Researcher: The target is bacterial thymidylate kinase: MSAKFIVIEGLDGSGKATQTKILFDKISAMGKSIKRLEFPDYANESSALVKMYLDGEFGSNPNDVNAYAASSFYAVDRVASFLKFWKKDYDNSDVILSDRYATSNIIYQMSKLDKSEWDNFIEWQEDFEYNKLSVPKPDKVIYLDVEPEVSQKLMSKRYEGDESKKDLHEKNFAFLLECRKSALYAAKKCGWTVINCCENGEIKPIESIAEEIEKAAELNNLC

The starting minibinder is: DEEDEFDFEDDDAEELVERIFRVLERIADRFPDIPDDEELRKRLDDLVDRYFFALGEGGVPDSYWKEFLQRAADLLREVDRAVERRR

Structure prediction before any mutation:
Amino acid sequence: MSAKFIVIEGLDGSGKATQTKILFDKISAMGKSIKRLEFPDYANESSALVKMYLDGEFGSNPNDVNAYAASSFYAVDRVASFLKFWKKDYDNSDVILSDRYATSNIIYQMSKLDKSEWDNFIEWQEDFEYNKLSVPKPDKVIYLDVEPEVSQKLMSKRYEGDESKKDLHEKNFAFLLECRKSALYAAKKCGWTVINCCENGEIKPIESIAEEIEKAAELNNLC
Amino acid sequence: DEEDEFDFEDDDAEELVERIFRVLERIADRFPDIPDDEELRKRLDDLVDRYFFALGEGGVPDSYWKEFLQRAADLLREVDRAVERRR
Repeated sequence: MSAKFIVIEGLDGSGKATQTKILFDKISAMGKSIKRLEFPDYANESSALVKMYLDGEFGSNPNDVNAYAASSFYAVDRVASFLKFWKKDYDNSDVILSDRYATSNIIYQMSKLDKSEWDNFIEWQEDFEYNKLSVPKPDKVIYLDVEPEVSQKLMSKRYEGDESKKDLHEKNFAFLLECRKSALYAAKKCGWTVINCCENGEIKPIESIAEEIEKAAELNNLC
Repeated sequence: DEEDEFDFEDDDAEELVERIFRVLERIADRFPDIPDDEELRKRLDDLVDRYFFALGEGGVPDSYWKEFLQRAADLLREVDRAVERRR
């Protein structure tokens, strides 16, 4: 029996790392065998093309490398990591819990395309990795949604309205808006579970979000 | 300034990204005092562009962010020196 494969997704600043650790500890406390993954797999040479890409070796402008090419660098890292390091864990563990996965291509690379291409990109991405490269498809994908205004406050602590900082804060807010737009579209199209991390303009307590994640993970079928 | 001591302990990527943003804010805050320094302004703009590029990729490694934080801290020190030279 292969493991239940759970993926946690979320933009930077969503508390994803904290929530992933909490879920890991909860599943371990149930006496279940669990393997935690994080992508890209930067500890290994499989990520070399991703590192070259991030370093600007293929061009420093955002559009110098198209969404499909960039997605391919990440996909090759994932399939190499799977075949070399965690296929056995996937076959034998009760749970695989991943911080990011192929789902991140849909969130981050799709936003580089015109919206009219988004459905074609999603279909291509899922076929490419899950069918052609044959990395495991997750049983559950959980996306942590944080409202852009709350995300920005968490990152910058406090914006005092200083004109010298205004340009940077406007760029950050525009970035958060665009990333969330593509992520929520992906979640709806792909059937991901969305956790609303905010209430009344503030982030929910850590334990409240962790309880929602545990319920969304549907751990009651582990035998 | 305690916030200028960039402790790279076991901060996760989310903490590093926040720290970098705060450093970029502090650099930008200095430019009213050096309005004519086009070279340092360009270096800030390039650093900001690279920051948002990396954020837009998601899942950038901690080592990338640690190196980025060091580059931002180095720029802050250069900007602070430029401000001091104009006093």

Modeller: All structures and effects on binding here are predictions from modelled interfaces, not measurements.

Researcher: What does F21R do to the starting binder?

Modeller: It is predicted to bind far more weakly. Phe21, in the binder's first helix, rests against the target's Met155, Leu168, His169 and Asn172. With arginine, no reliable complex emerges, probably because this partly greasy patch suits a ring better than a charge.

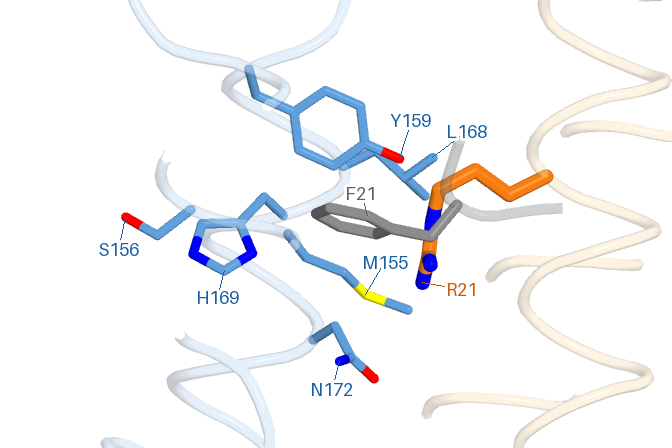
F21R near the target's Met155, Leu168, His169 and Asn172, with the old side chain gray, the new one orange and target residues blue. Dashes in these pictures mark polar contacts in a single prediction; the description keeps to bonds found in a majority of the models.

Researcher: And V17E, in the same helix?

Modeller: That is computed to be highly unfavorable. Val17 only grazes the target's Asp12 and Met155, yet glutamate leaves the binding mode uncertain. Placing an acid beside Asp12 may cause repulsion.

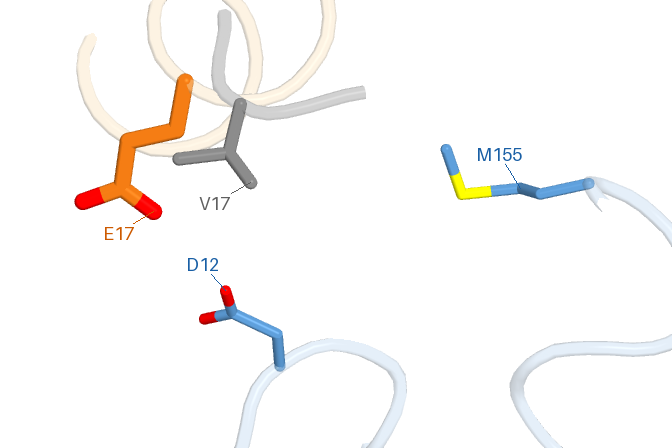
V17E with the target's Asp12 and Met155.

Researcher: How does V60F fare?

Modeller: It is predicted to diminish binding sharply. Val60, in the loop after the binder's second helix, sits against the target's Leu54. Phenylalanine gives no dependable placement, which suggests there is too little room for a ring.

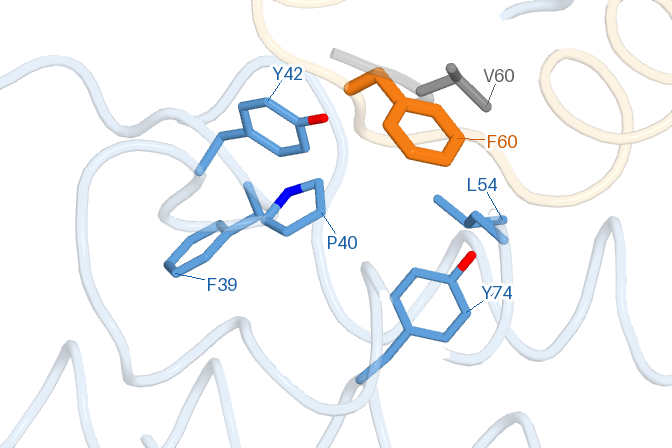
V60F among the target's Phe39, Pro40, Tyr42, Leu54 and Tyr74.

Researcher: What about G56V, in the second helix?

Modeller: The design is predicted to bind much more weakly. Gly56 lies just within reach of the target's Tyr108 and Phe175, and the valine version has no convincing fit. A branched side chain may crowd the interface or strain the backbone.

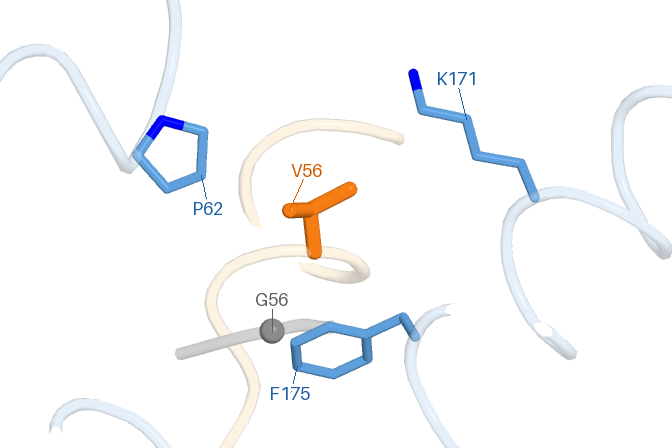
G56V near the target's Pro62, Lys171 and Phe175.

Researcher: Does E14N make a difference?

Modeller: Predicted binding is essentially unchanged. Glu14, in the first helix, leans on the target's Gly13. Asparagine keeps that contact and adds a hydrogen bond to the Gly13 backbone, while the binder's Pro32 loses touch with the target's Ser164. The starting design remains the incumbent.

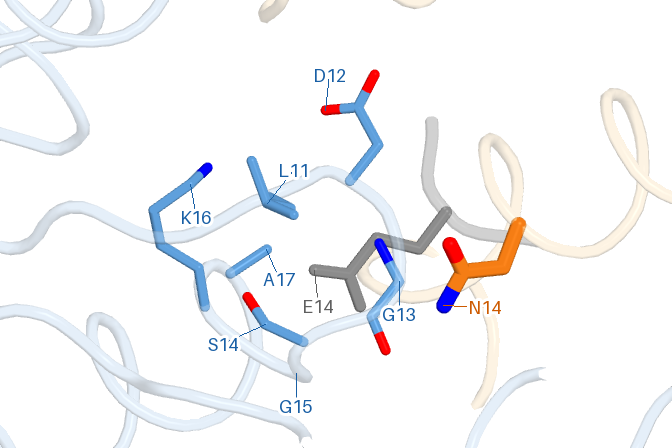
E14N beside the target's Asp12, Gly13, Ser14, Gly15 and Lys16.

Researcher: What happens with E57M?

Modeller: It is computed to be strongly unfavorable. Glu57, at the end of the second helix, hydrogen-bonds to the target's Tyr53, Tyr74 and Gln109, forms a salt bridge with Lys112, and packs against Tyr53 and Leu54. Methionine cannot reproduce that polar network, which likely explains why no trustworthy complex results.

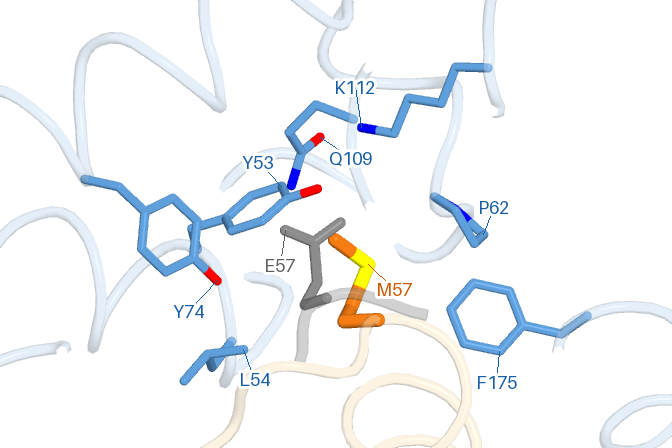
E57M with the target's Tyr53, Leu54, Tyr74, Gln109 and Lys112.

Researcher: And L44Y, earlier in that helix?

Modeller: It is predicted to boost binding, and becomes the incumbent. Leu44 has no consistent contact with the target, whereas tyrosine brushes the target's Leu168, and the binder's Leu24 now packs there too. Better enclosure of that leucine may help, though the direct contact is faint.

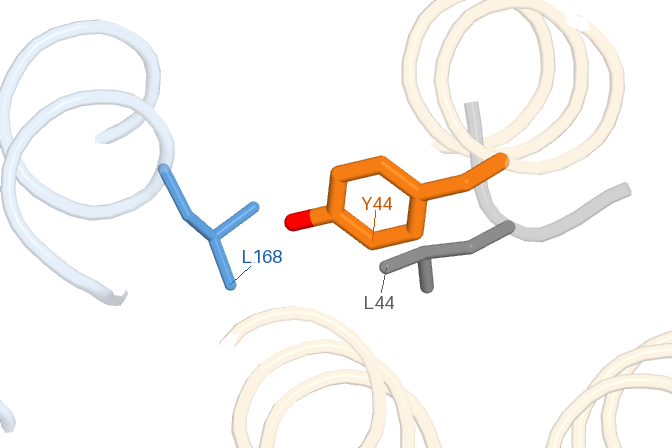
L44Y near the target's Leu168.

Researcher: What does Y44R do from there?

Modeller: The design is predicted to bind far more weakly. Arginine gives up the light touch on the target's Leu168. The binder's Gly59 also loses its backbone hydrogen bond to the target's Tyr42, although binder Tyr64 gains contact with target Leu54. These shifts hardly explain so large a drop. Tyr44 stays.

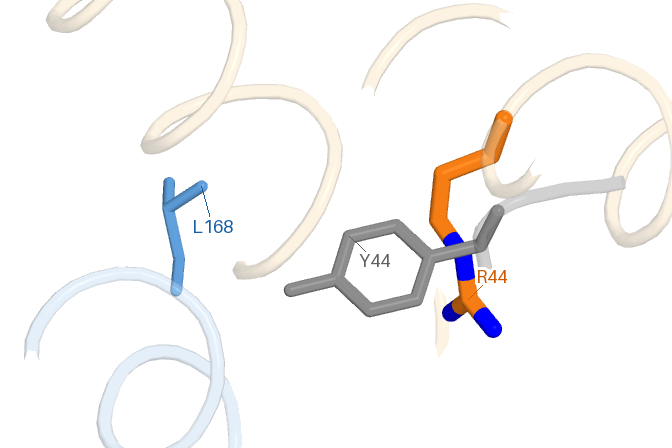
Y44R and the target's Leu168.

Researcher: How about L55R, also in the second helix?

Modeller: It is predicted to bind more tightly. Leu55 lies against the target's Phe175. Arginine preserves that packing and adds a salt bridge to Asp12 and a hydrogen bond to Asn172, so its long stem and charged tip both appear useful. Elsewhere, binder Tyr64 meets target Leu54, and binder Leu24 leaves target Leu168. Arg55 joins Tyr44 in the incumbent.

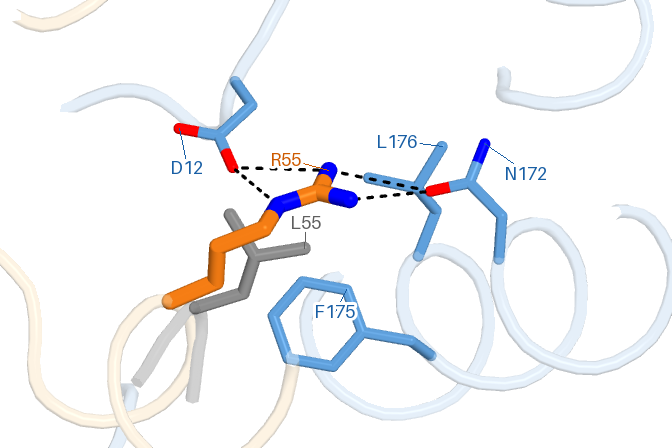
L55R among the target's Asp12, Asn172, Phe175 and Leu176.

Researcher: And R55V?

Modeller: That is predicted to diminish binding greatly, leaving no well-defined complex. Valine cannot make arginine's polar links to the target's Asp12 and Asn172, and it may be too short to cover Phe175 as leucine and arginine do.

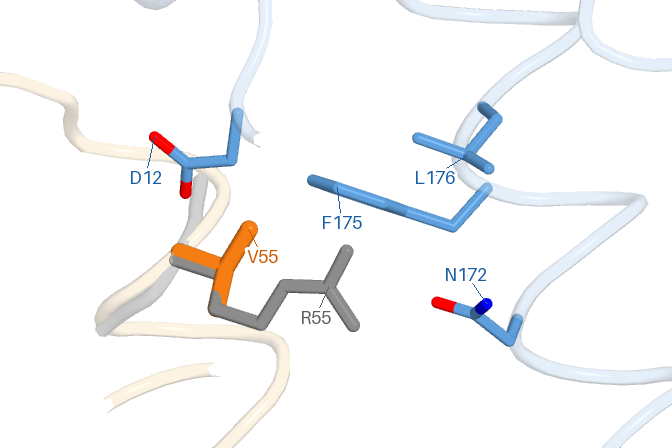
R55V with the target's Asp12, Asn172, Phe175 and Leu176.

Researcher: What comes of P32K, in the first helix?

Modeller: It is computed to be favorable and enters the incumbent. Like proline, lysine touches the target's Ser164, but it also forms a salt bridge with Asp162. That pairing seems to outweigh the packing and salt bridge that the binder's Asp29 loses with the target's Lys165.

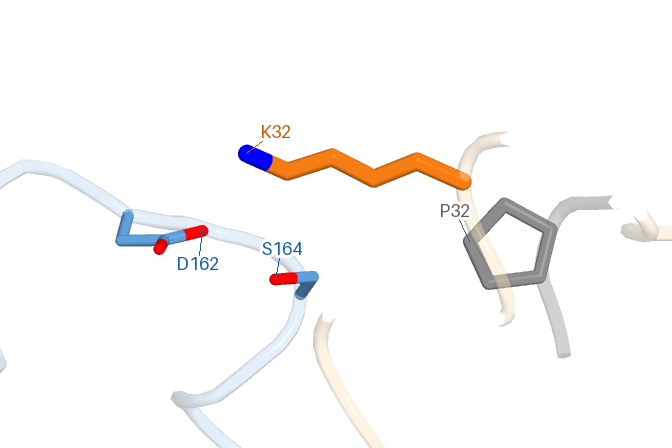
P32K beside the target's Asp162 and Ser164.

Researcher: How does R55M compare?

Modeller: It is predicted to bind more weakly. Methionine packs against the target's Asp12 and Phe175, but lacks arginine's salt bridge to Asp12, hydrogen bond to Asn172 and contact with Met155. The binder's Leu24 returns to the target's Leu168, apparently without making up the difference. Arg55 is kept.

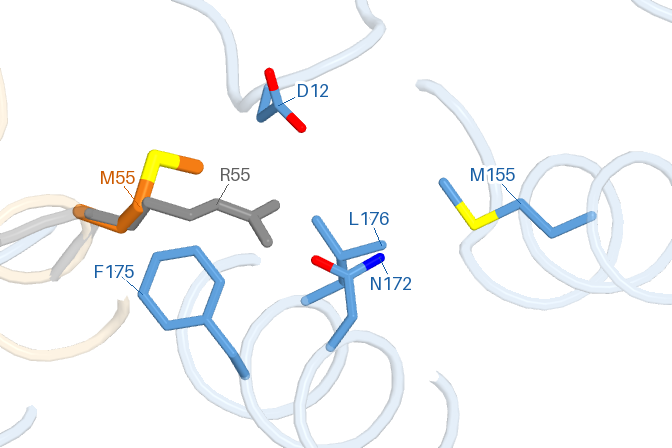
R55M among the target's Asp12, Met155, Asn172 and Phe175.

Researcher: What about E25Q, in the first helix?

Modeller: It is computed to be unfavorable. Glu25 hydrogen-bonds to the target's Ser156 and His169 and rests on Lys165 and Leu168. Glutamine retains only the His169 and Leu168 interactions. The binder's Phe21 and Lys32 also slip off the target's His169 and Ser164 respectively, while binder Asp29 regains contact with target Lys165. The negative charge may help seat this helix, and Glu25 stays.

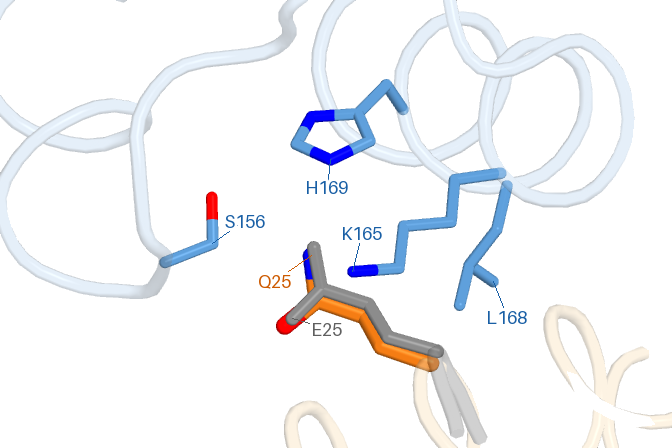
E25Q with the target's Ser156, Lys165, Leu168 and His169.

Researcher: And G58Q, in the loop after the second helix?

Modeller: It is predicted to diminish binding. Gly58 only skims the target's Arg100 and Tyr108. Glutamine packs against Tyr74, Ser104 and Tyr108 and hydrogen-bonds to Asn105, while the binder's Glu14 loses a hydrogen bond to the target's Gly15 backbone. The added contacts don't explain the result; perhaps the loop needs glycine's flexibility. The incumbent stands.

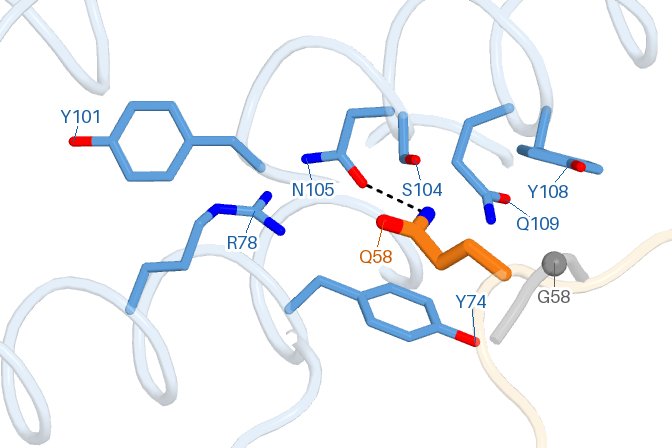
G58Q among the target's Tyr74, Ser104, Asn105 and Tyr108.

Researcher: What do D29S/A54L do together?

Modeller: The pair is predicted to boost binding and is carried forward. In the first helix, Asp29 sits close to the target's like-charged Asp162, and serine replaces that likely repulsion with a hydrogen bond. In the second, Ala54 has no regular target contact, and leucine just reaches the target's own Leu54. The binder's Glu25 and Phe53 also gain packing against the target's His169 and Leu54 respectively, and binder Tyr64 hydrogen-bonds to target Asp55. Neither change appears alone, so the credit cannot be divided.

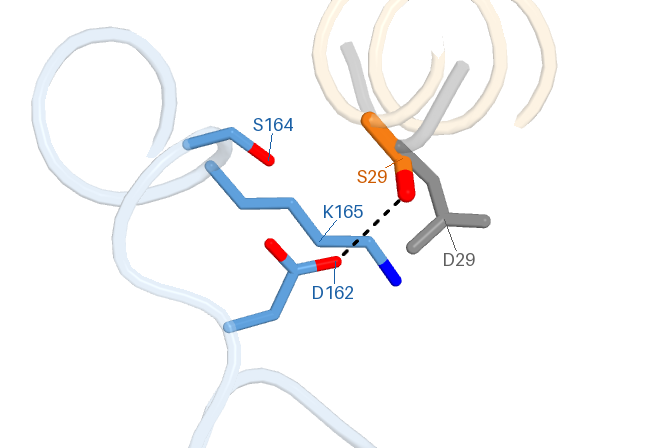
D29S near the target's Asp162, Ser164 and Lys165.

Researcher: Which design is best overall?

Modeller: The one carrying D29S/P32K/L44Y/A54L/L55R. It is predicted to bind far more tightly than the start, with a confidently modelled interface.

Its sequence is: DEEDEFDFEDDDAEELVERIFRVLERIASRFKDIPDDEELRKRYDDLVDRYFFLRGEGGVPDSYWKEFLQRAADLLREVDRAVERRR

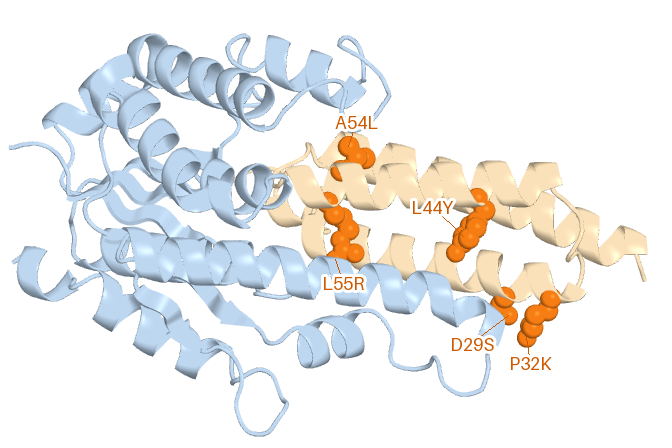
The whole final complex, with the target pale blue, the binder pale orange and side chains that differ from the start as orange spheres.

Researcher: What does this target want from a binder?

Modeller: The predictions favor hydrophobic packing around the target's Met155, Leu168 and Phe175, supplied by the binder's Phe21, Val48 and Phe52, with tyrosine nearby at 44. The target's Leu54 is covered by the binder's Phe53, Val60 and Tyr64, though Val48, Phe52, Phe53 and Tyr64 are never varied.

They also favor well-matched polar groups: binder Glu57 for the target's Tyr53, Tyr74, Gln109 and Lys112; Glu25 for Ser156 and His169; Arg55 for Asp12 and Asn172; and Lys32, possibly helped by a neutral Ser29, for Asp162. Binder position 14 accepts glutamate or asparagine.

The changes to avoid in the binder, on these predictions, are arginine at 21 or 44, an acid at 17, removal of the charge at 25, 55 or 57, and extra bulk at Gly56, Gly58 or Val60.